# Minibinder designs against a HEPN domain-containing protein

The target is a HEPN domain-containing protein from unclassified Euryarchaeota.

Target sequence: MTAESVHMTQYADFRRGASLEENPPQLRVESMFLAVFHLIDACAARRNVHIGKHQGVRHELEANPSILGAKTREVWSAFQDIETRLRPKFVYGRSWKREDFDAVFETAGRIETICREVLG

Starting binder, the first template: QHILTEDDLEKMGYTAEDAVYLMLEVVSEKDKKKREKLIDKLIEIFGNSPFGDLVDEFKDHVRSR

Modelled complex:
Amino acid sequence: MTAESVHMTQYADFRRGASLEENPPQLRVESMFLAVFHLIDACAARRNVHIGKHQGVRHELEANPSILGAKTREVWSAFQDIETRLRPKFVYGRSWKREDFDAVFETAGRIETICREVLG
Amino acid sequence: QHILTEDDLEKMGYTAEDAVYLMLEVVSEKDKKKREKLIDKLIEIFGNSPFGDLVDEFKDHVRSR
Repeated sequence: MTAESVHMTQYADFRRGASLEENPPQLRVESMFLAVFHLIDACAARRNVHIGKHQGVRHELEANPSILGAKTREVWSAFQDIETRLRPKFVYGRSWKREDFDAVFETAGRIETICREVLG
Repeated sequence: QHILTEDDLEKMGYTAEDAVYLMLEVVSEKDKKKREKLIDKLIEIFGNSPFGDLVDEFKDHVRSR
């Protein structure tokens, strides 16, 4: 089992959890966050890079621009917006609003589109 | 009172992914007794962690069904 395939399995598990409307919003957001992290790390695995922790995404993508090429800044900035602005509202309190939930999924969708193109 | 970081949890052998996988197991478990034991486990491991508020809201959501 390759590192890429391990991450794709984790992506699939978390993405399914994010998609189920009966799941609580906080679980859906955290699932979506972890899903796109693993999708990015799957792209990194193709270049023998292991990001390992979601806090390391920007550093590793900037250090290894071959992973995402021209989309490098777009992906790490989108991921950072989820990680630092949106996700904390769901995970570290009860300050989230519906627009925050929608922004997570919209932003994560952009990451998914880019990463799927890379992975083919 | 003690505020664990994600790094602190990782040193104990637990990650955010473990919390989410456990929550996903809870929502898929149809047997009430087993579901409550899974919720107790979630609270025991993550209740005094950075995910404590998430766990508390999740617990209330599941039990309100």

All structures and binding outcomes here are computational predictions, not measurements.

## 1. Glu6 to Leu, Glu17 to Leu, Leu54 to Ser

Benchmarked against the template, this design ranks far lower for predicted binding and has no reliable pose. In the template, binder Glu17 hydrogen-bonds to target Gln10 and His38, which leucine cannot do. Binder Leu54 rests on target Gln26, while binder Glu6 only grazes the target. Any of these mutations could contribute.

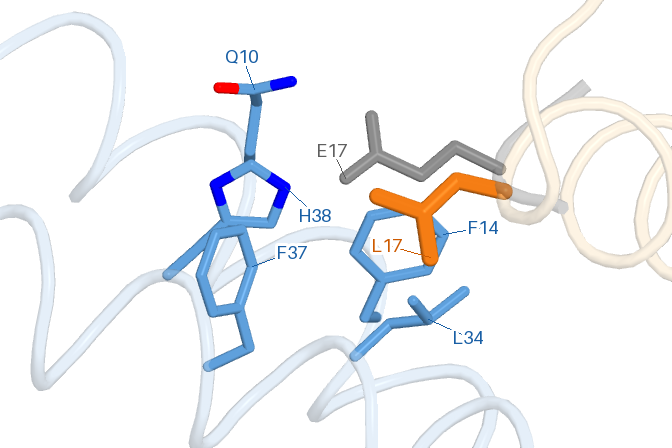
Glu17 (gray) to Leu (orange), overlaid on the template's pose, with target Gln10, Phe14, Leu34 and His38 in blue. Dashes in these pictures mark polar contacts in a single prediction; the text goes by what most predictions agree on, which may be fewer bonds.

## 2. Glu10 to Gln

Against the target, Glu10 to Gln is predicted to perform on par with the template, which stays. The neutral amide gives up a salt bridge to target Lys53, so that pairing appears dispensable.

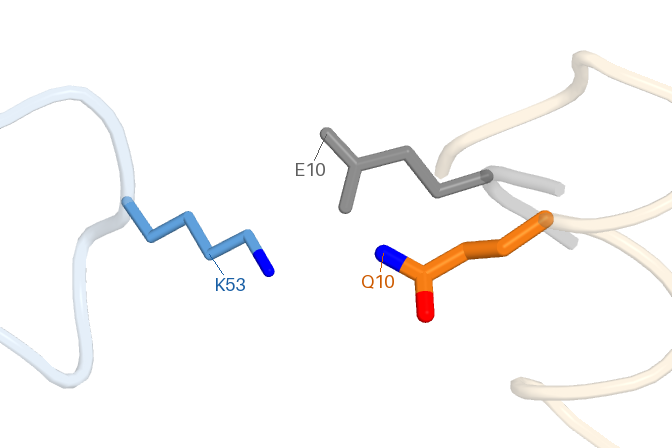
Glu10 to Gln beside target Lys53.

## 3. Glu17 to Ile, Phe58 to Pro

Once these mutations are made, the binder is expected to bind far more loosely than the template, and no dependable pose emerges. Isoleucine cannot make the hydrogen bonds of binder Glu17. Proline removes a ring that lies against target Pro24 and Leu27, and may also distort binder helix 4.

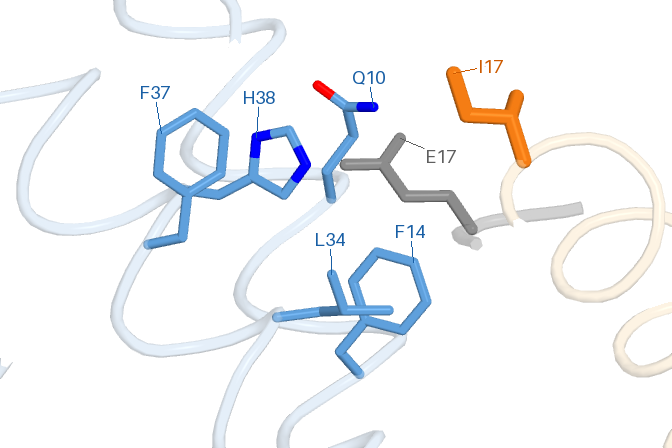
Glu17 to Ile, overlaid on the template's pose, near target Gln10, Phe14 and His38.

## 4. Glu10 to Asp

With Glu10 to Asp applied, predicted binding is roughly maintained, and the template stays. The shorter acid still pairs with target Lys53. Binder Asp53 and Asp56 lose their respective contacts with target Gly93 and Arg94 at no apparent cost.

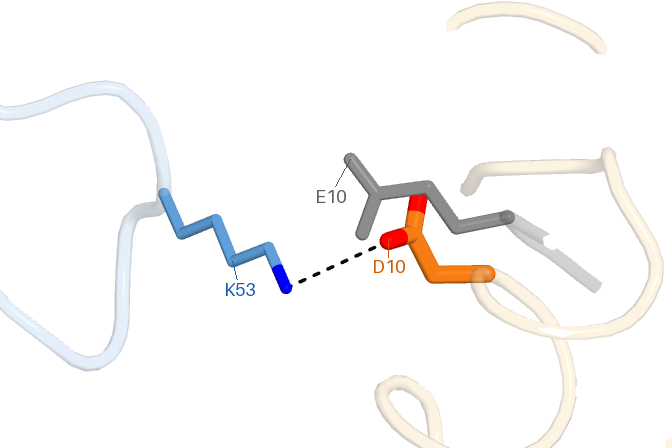
Glu10 to Asp beside target Lys53.

## 5. Glu17 to Trp, Arg65 to Met

Compared with the template, this design ranks lower for predicted binding, and its placement is uncertain. Tryptophan may be too bulky for the site beside target His38. Methionine cannot replace the side-chain hydrogen bond from binder Arg65 to the backbone of target Glu22, so either mutation could be responsible.

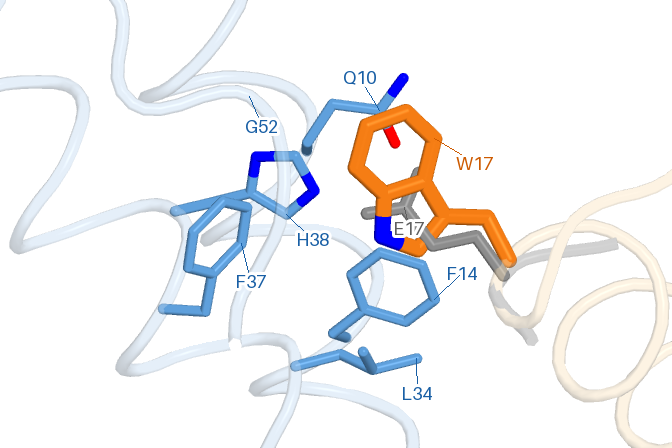
Glu17 to Trp with target Gln10, Phe14, Leu34 and His38.

## 6. Leu24 to Phe

Leu24 to Phe is predicted to perform better than the template and replaces it. On binder helix 2, leucine touches target Gly17 and Leu27; phenylalanine keeps both and reaches target Phe14. Glycine leaves room on a helix surface, which the larger ring probably fills more completely. Nearby, binder Val20 trades contact with target Ser31 for target Leu27.

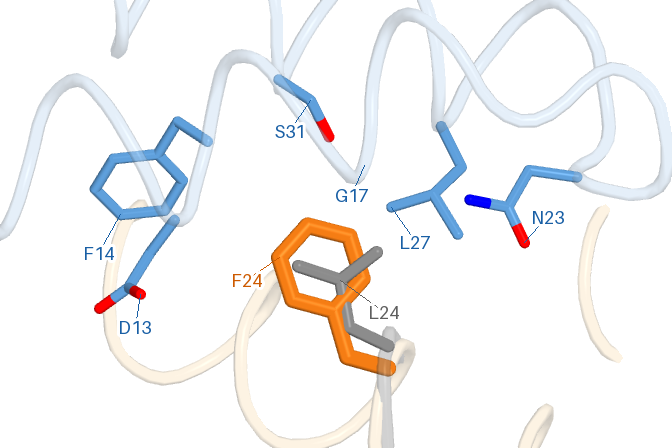
Leu24 to Phe among target Phe14, Gly17 and Leu27.

## 7. Glu17 to Asp

Once Glu17 to Asp is introduced, the binder is expected to bind more tightly, and this design becomes the template. Aspartate keeps the hydrogen bond to target His38 and the contact with target Phe14, though in this model it no longer engages target Gln10 or Leu34. Binder Leu54 gains contact with target Glu30. The contacts do not readily explain the gain; a shorter acid may let the helix settle more comfortably.

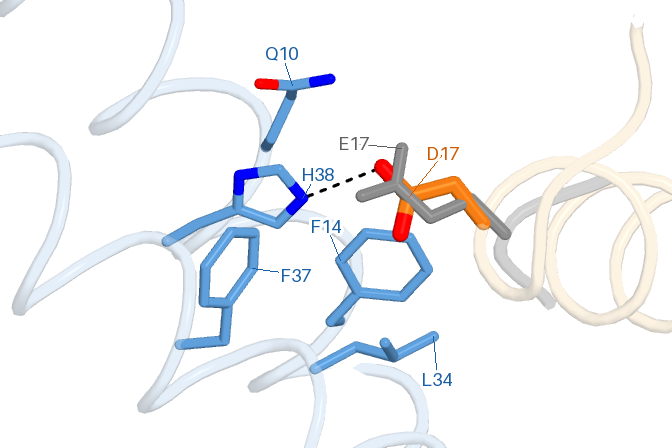
Glu17 to Asp near target Gln10, Phe14 and His38.

## 8. Glu6 to Ala, Asp17 to Glu

With both mutations applied, predicted binding is greatly reduced. In the current template, binder Glu6 hydrogen-bonds to target His54 and forms a salt bridge with target Arg87; alanine does neither. Binder Glu17 still bonds to target His38 but reverses the favorable mutation of design 7. Both plausibly contribute, and neither is kept.

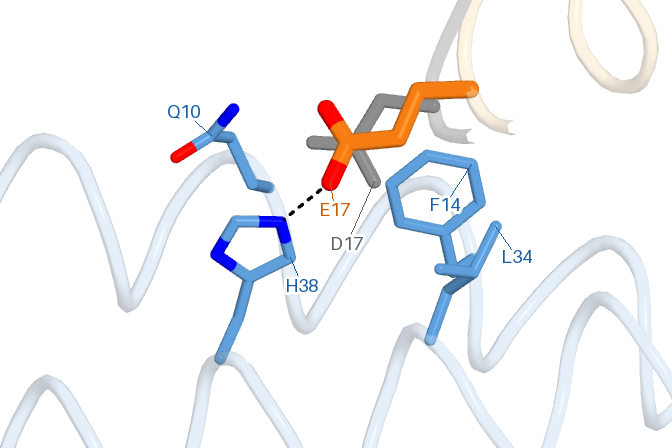
Asp17 to Glu with target Gln10, Phe14, Leu34 and His38.

## 9. Pro50 to Val, Glu57 to Val

Benchmarked against the template, this design ranks far higher for predicted binding, and both mutations are carried forward. Binder Val50, in a loop, touches target Tyr92 as proline does. Binder Val57, on helix 4, stays against target Gln26 but gives up the salt bridge to target Arg94. No new contact accounts for the gain. Valine may be cheaper to bury than a charged glutamate, or the loop may relax without proline.

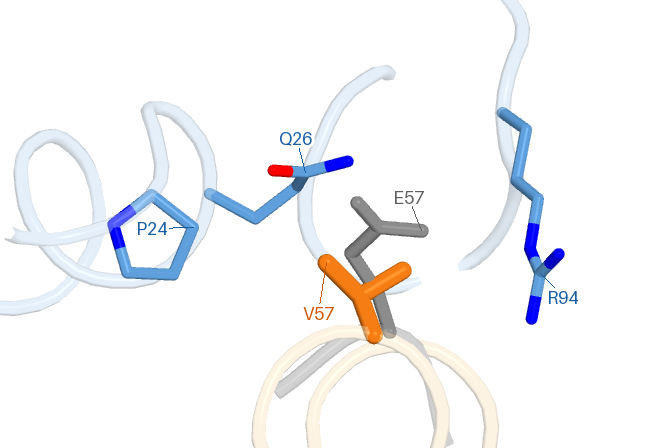
Glu57 to Val near target Pro24, Gln26 and Arg94.

## 10. Lys59 to Val

Lys59 to Val is predicted to perform on par with the template and is not kept. Neither side chain at this helix 4 position makes lasting contact with the target, which probably explains the indifference.

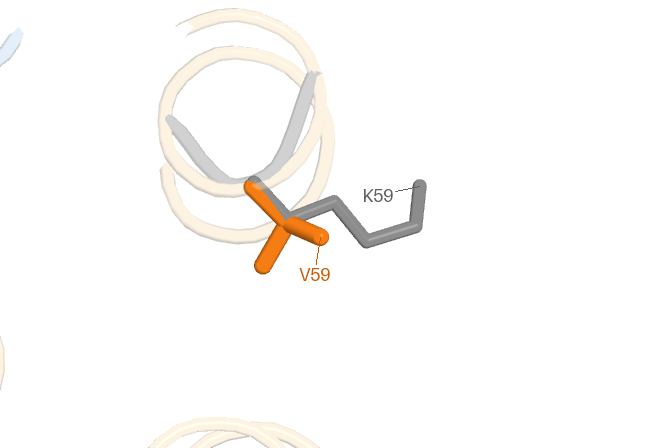
Lys59 to Val, with no target residue close enough to draw.

## 11. Asp56 to Tyr

Once Asp56 becomes Tyr, the binder is expected to bind much as before, so the template stays. Aspartate only brushes target Arg94, and tyrosine finds no stable partner. Binder Asp53 picks up contact with target Gly93 without evident benefit.

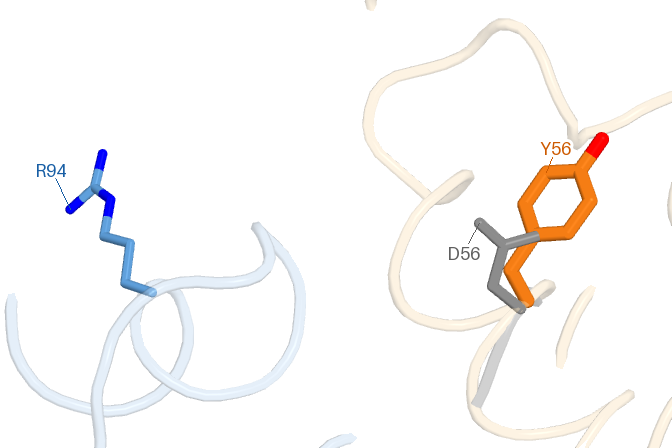
Asp56 to Tyr near target Arg94.

## 12. Ser28 to Ala, Asp53 to Asn, Phe58 to Val

With these mutations applied, predicted binding is enhanced, giving a new template. Binder Asn53 settles against target Tyr92 and Gly93, which aspartate only skims, perhaps because a neutral amide is easier to bury. Binder Val58 keeps the contact with target Leu27 despite its smaller size. Binder Ala28 lightly touches target Glu22, and its neighbor Val27 now rests on that residue. The gain cannot be assigned to any one mutation.

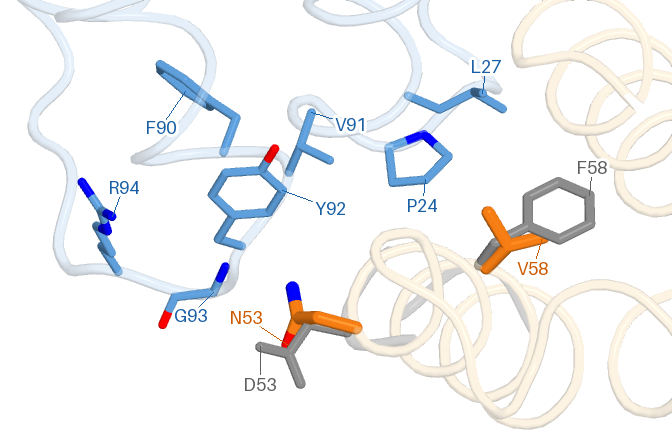
Asp53 to Asn and Phe58 to Val with target Pro24, Leu27, Tyr92 and Gly93.

## 13. Asp7 to Gly, Lys30 to Gln, Phe51 to Leu

Set against the template, this design ranks about equally for predicted binding and is not kept. Glycine drops a salt bridge to target Lys53, glutamine loses a faint contact with target Glu22, and leucine scarcely reaches target Val91. Binder Glu6 gains a hydrogen bond to target Gln55 but approaches the like charge of target Glu30. These effects may be small or may cancel.

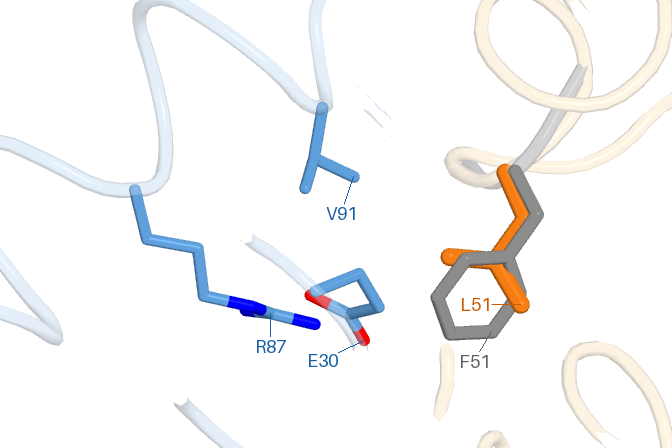
Phe51 to Leu near target Glu30, Arg87 and Val91.

## 14. Val20 to Tyr, Tyr21 to Leu, Leu54 to Trp

Against the target, this design is predicted to perform far worse than the template. Binder Tyr20 adds a hydrogen bond to target Glu30, and binder Trp54 extends to target Val91. However, binder Leu21 loses tyrosine's hydrogen bond to target Asp13 and its contact with target Phe14. Binder helix 1 also loses polar links to target Lys53, His54 and Arg87, suggesting that the larger rings may shift the binder.

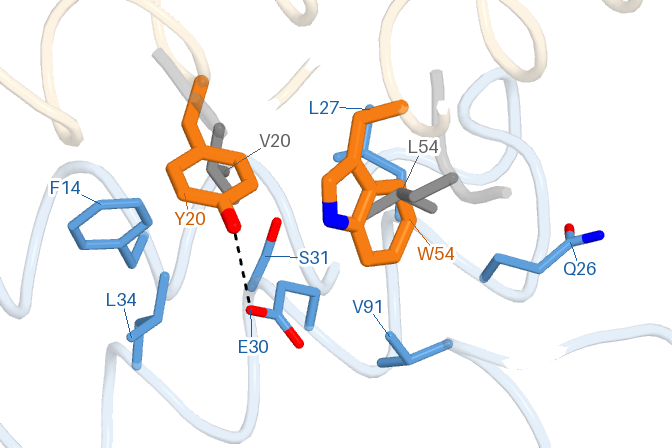
Val20 to Tyr and Leu54 to Trp among target Phe14, Gln26, Leu27, Glu30 and Val91.

## 15. Lys11 to Glu, Lys59 to Val

Once both lysines are replaced, the binder is expected to bind about as before, and the template stays. Neither position engages the target consistently, so even the charge reversal on helix 1 seems to matter little.

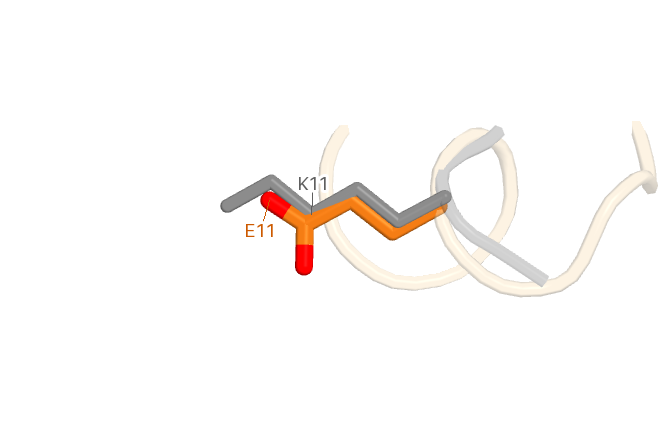
Lys11 to Glu, with no target residue near enough to show.

## 16. Ala16 to Phe, Val20 to Met, His61 to Phe

With these mutations applied, predicted binding is reduced relative to the template. Binder Phe16 reaches target His54, and binder Met20 reaches target Ser31. Binder Phe61 stays on target Pro24 but loses histidine's hydrogen bond to the backbone of target Glu22, a residue that binder Val27 also leaves. Those losses, or crowding along helix 2, may outweigh the added contacts.

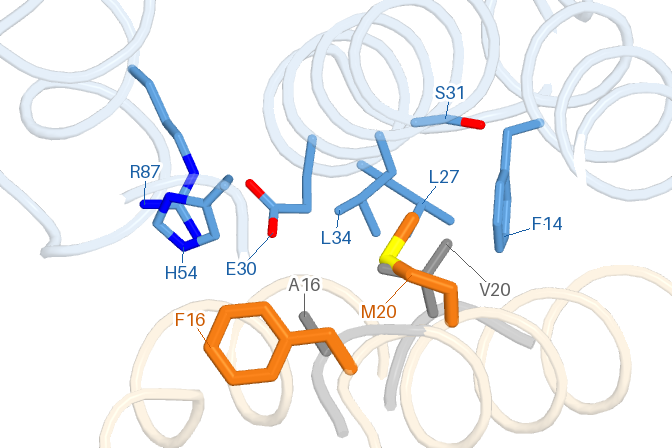
Val20 to Met and Ala16 to Phe with target Phe14, Ser31, Leu34 and His54.

## 17. Met23 to Ile

Benchmarked against the template, Met23 to Ile ranks about equally for predicted binding and is not kept. Both side chains lie against target Leu27, so either hydrophobic shape appears adequate, despite some rearranged contacts elsewhere.

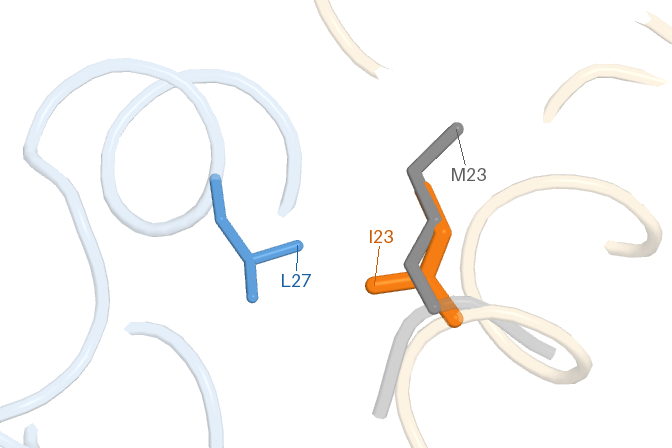
Met23 to Ile beside target Leu27.

## The best design and what the target favors

Design 12 is the best overall, with predicted binding far better than the start. It carries Glu17 to Asp, Leu24 to Phe, Ser28 to Ala, Pro50 to Val, Asp53 to Asn, Glu57 to Val and Phe58 to Val.

Final sequence: QHILTEDDLEKMGYTADDAVYLMFEVVAEKDKKKREKLIDKLIEIFGNSVFGNLVDVVKDHVRSR

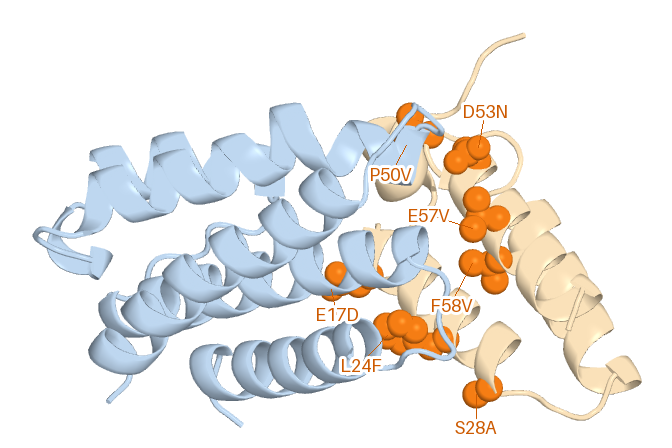
The final complex, with the target pale blue, the binder pale orange and side chains that differ from the start as orange spheres.

The predictions favor a binder whose helix 2 covers target Phe14, Leu27 and Leu34 with well-fitted hydrophobic side chains. The clearest preferences, each tested alone, are phenylalanine at binder position 24, over target Gly17, and the short acid aspartate at binder position 17, facing target His38 and Gln10. Binder Val20 and Tyr21 complete this face, with either methionine or isoleucine at position 23.

Around binder helix 4, the predictions favor uncharged side chains, although the evidence comes from combined mutations: Val50 in the loop, Asn53 against target Tyr92 and Gly93, and Leu54, Val57 and Val58 over target Pro24, Gln26 and Leu27. Polar partners appear to suit the edges, with binder Glu6 facing target His54 and Arg87, and binder His61 facing the backbone of target Glu22. Binder positions 10, 11, 56 and 59 tolerate the mutations tried.

The predictions argue against hydrophobic residues at binder position 17, extra bulk at 16, 20 or 54, serine at 54, proline within helix 4, and removing the polar groups at 6, 21 or 61. Each of these appears only alongside other mutations, so their individual costs remain uncertain.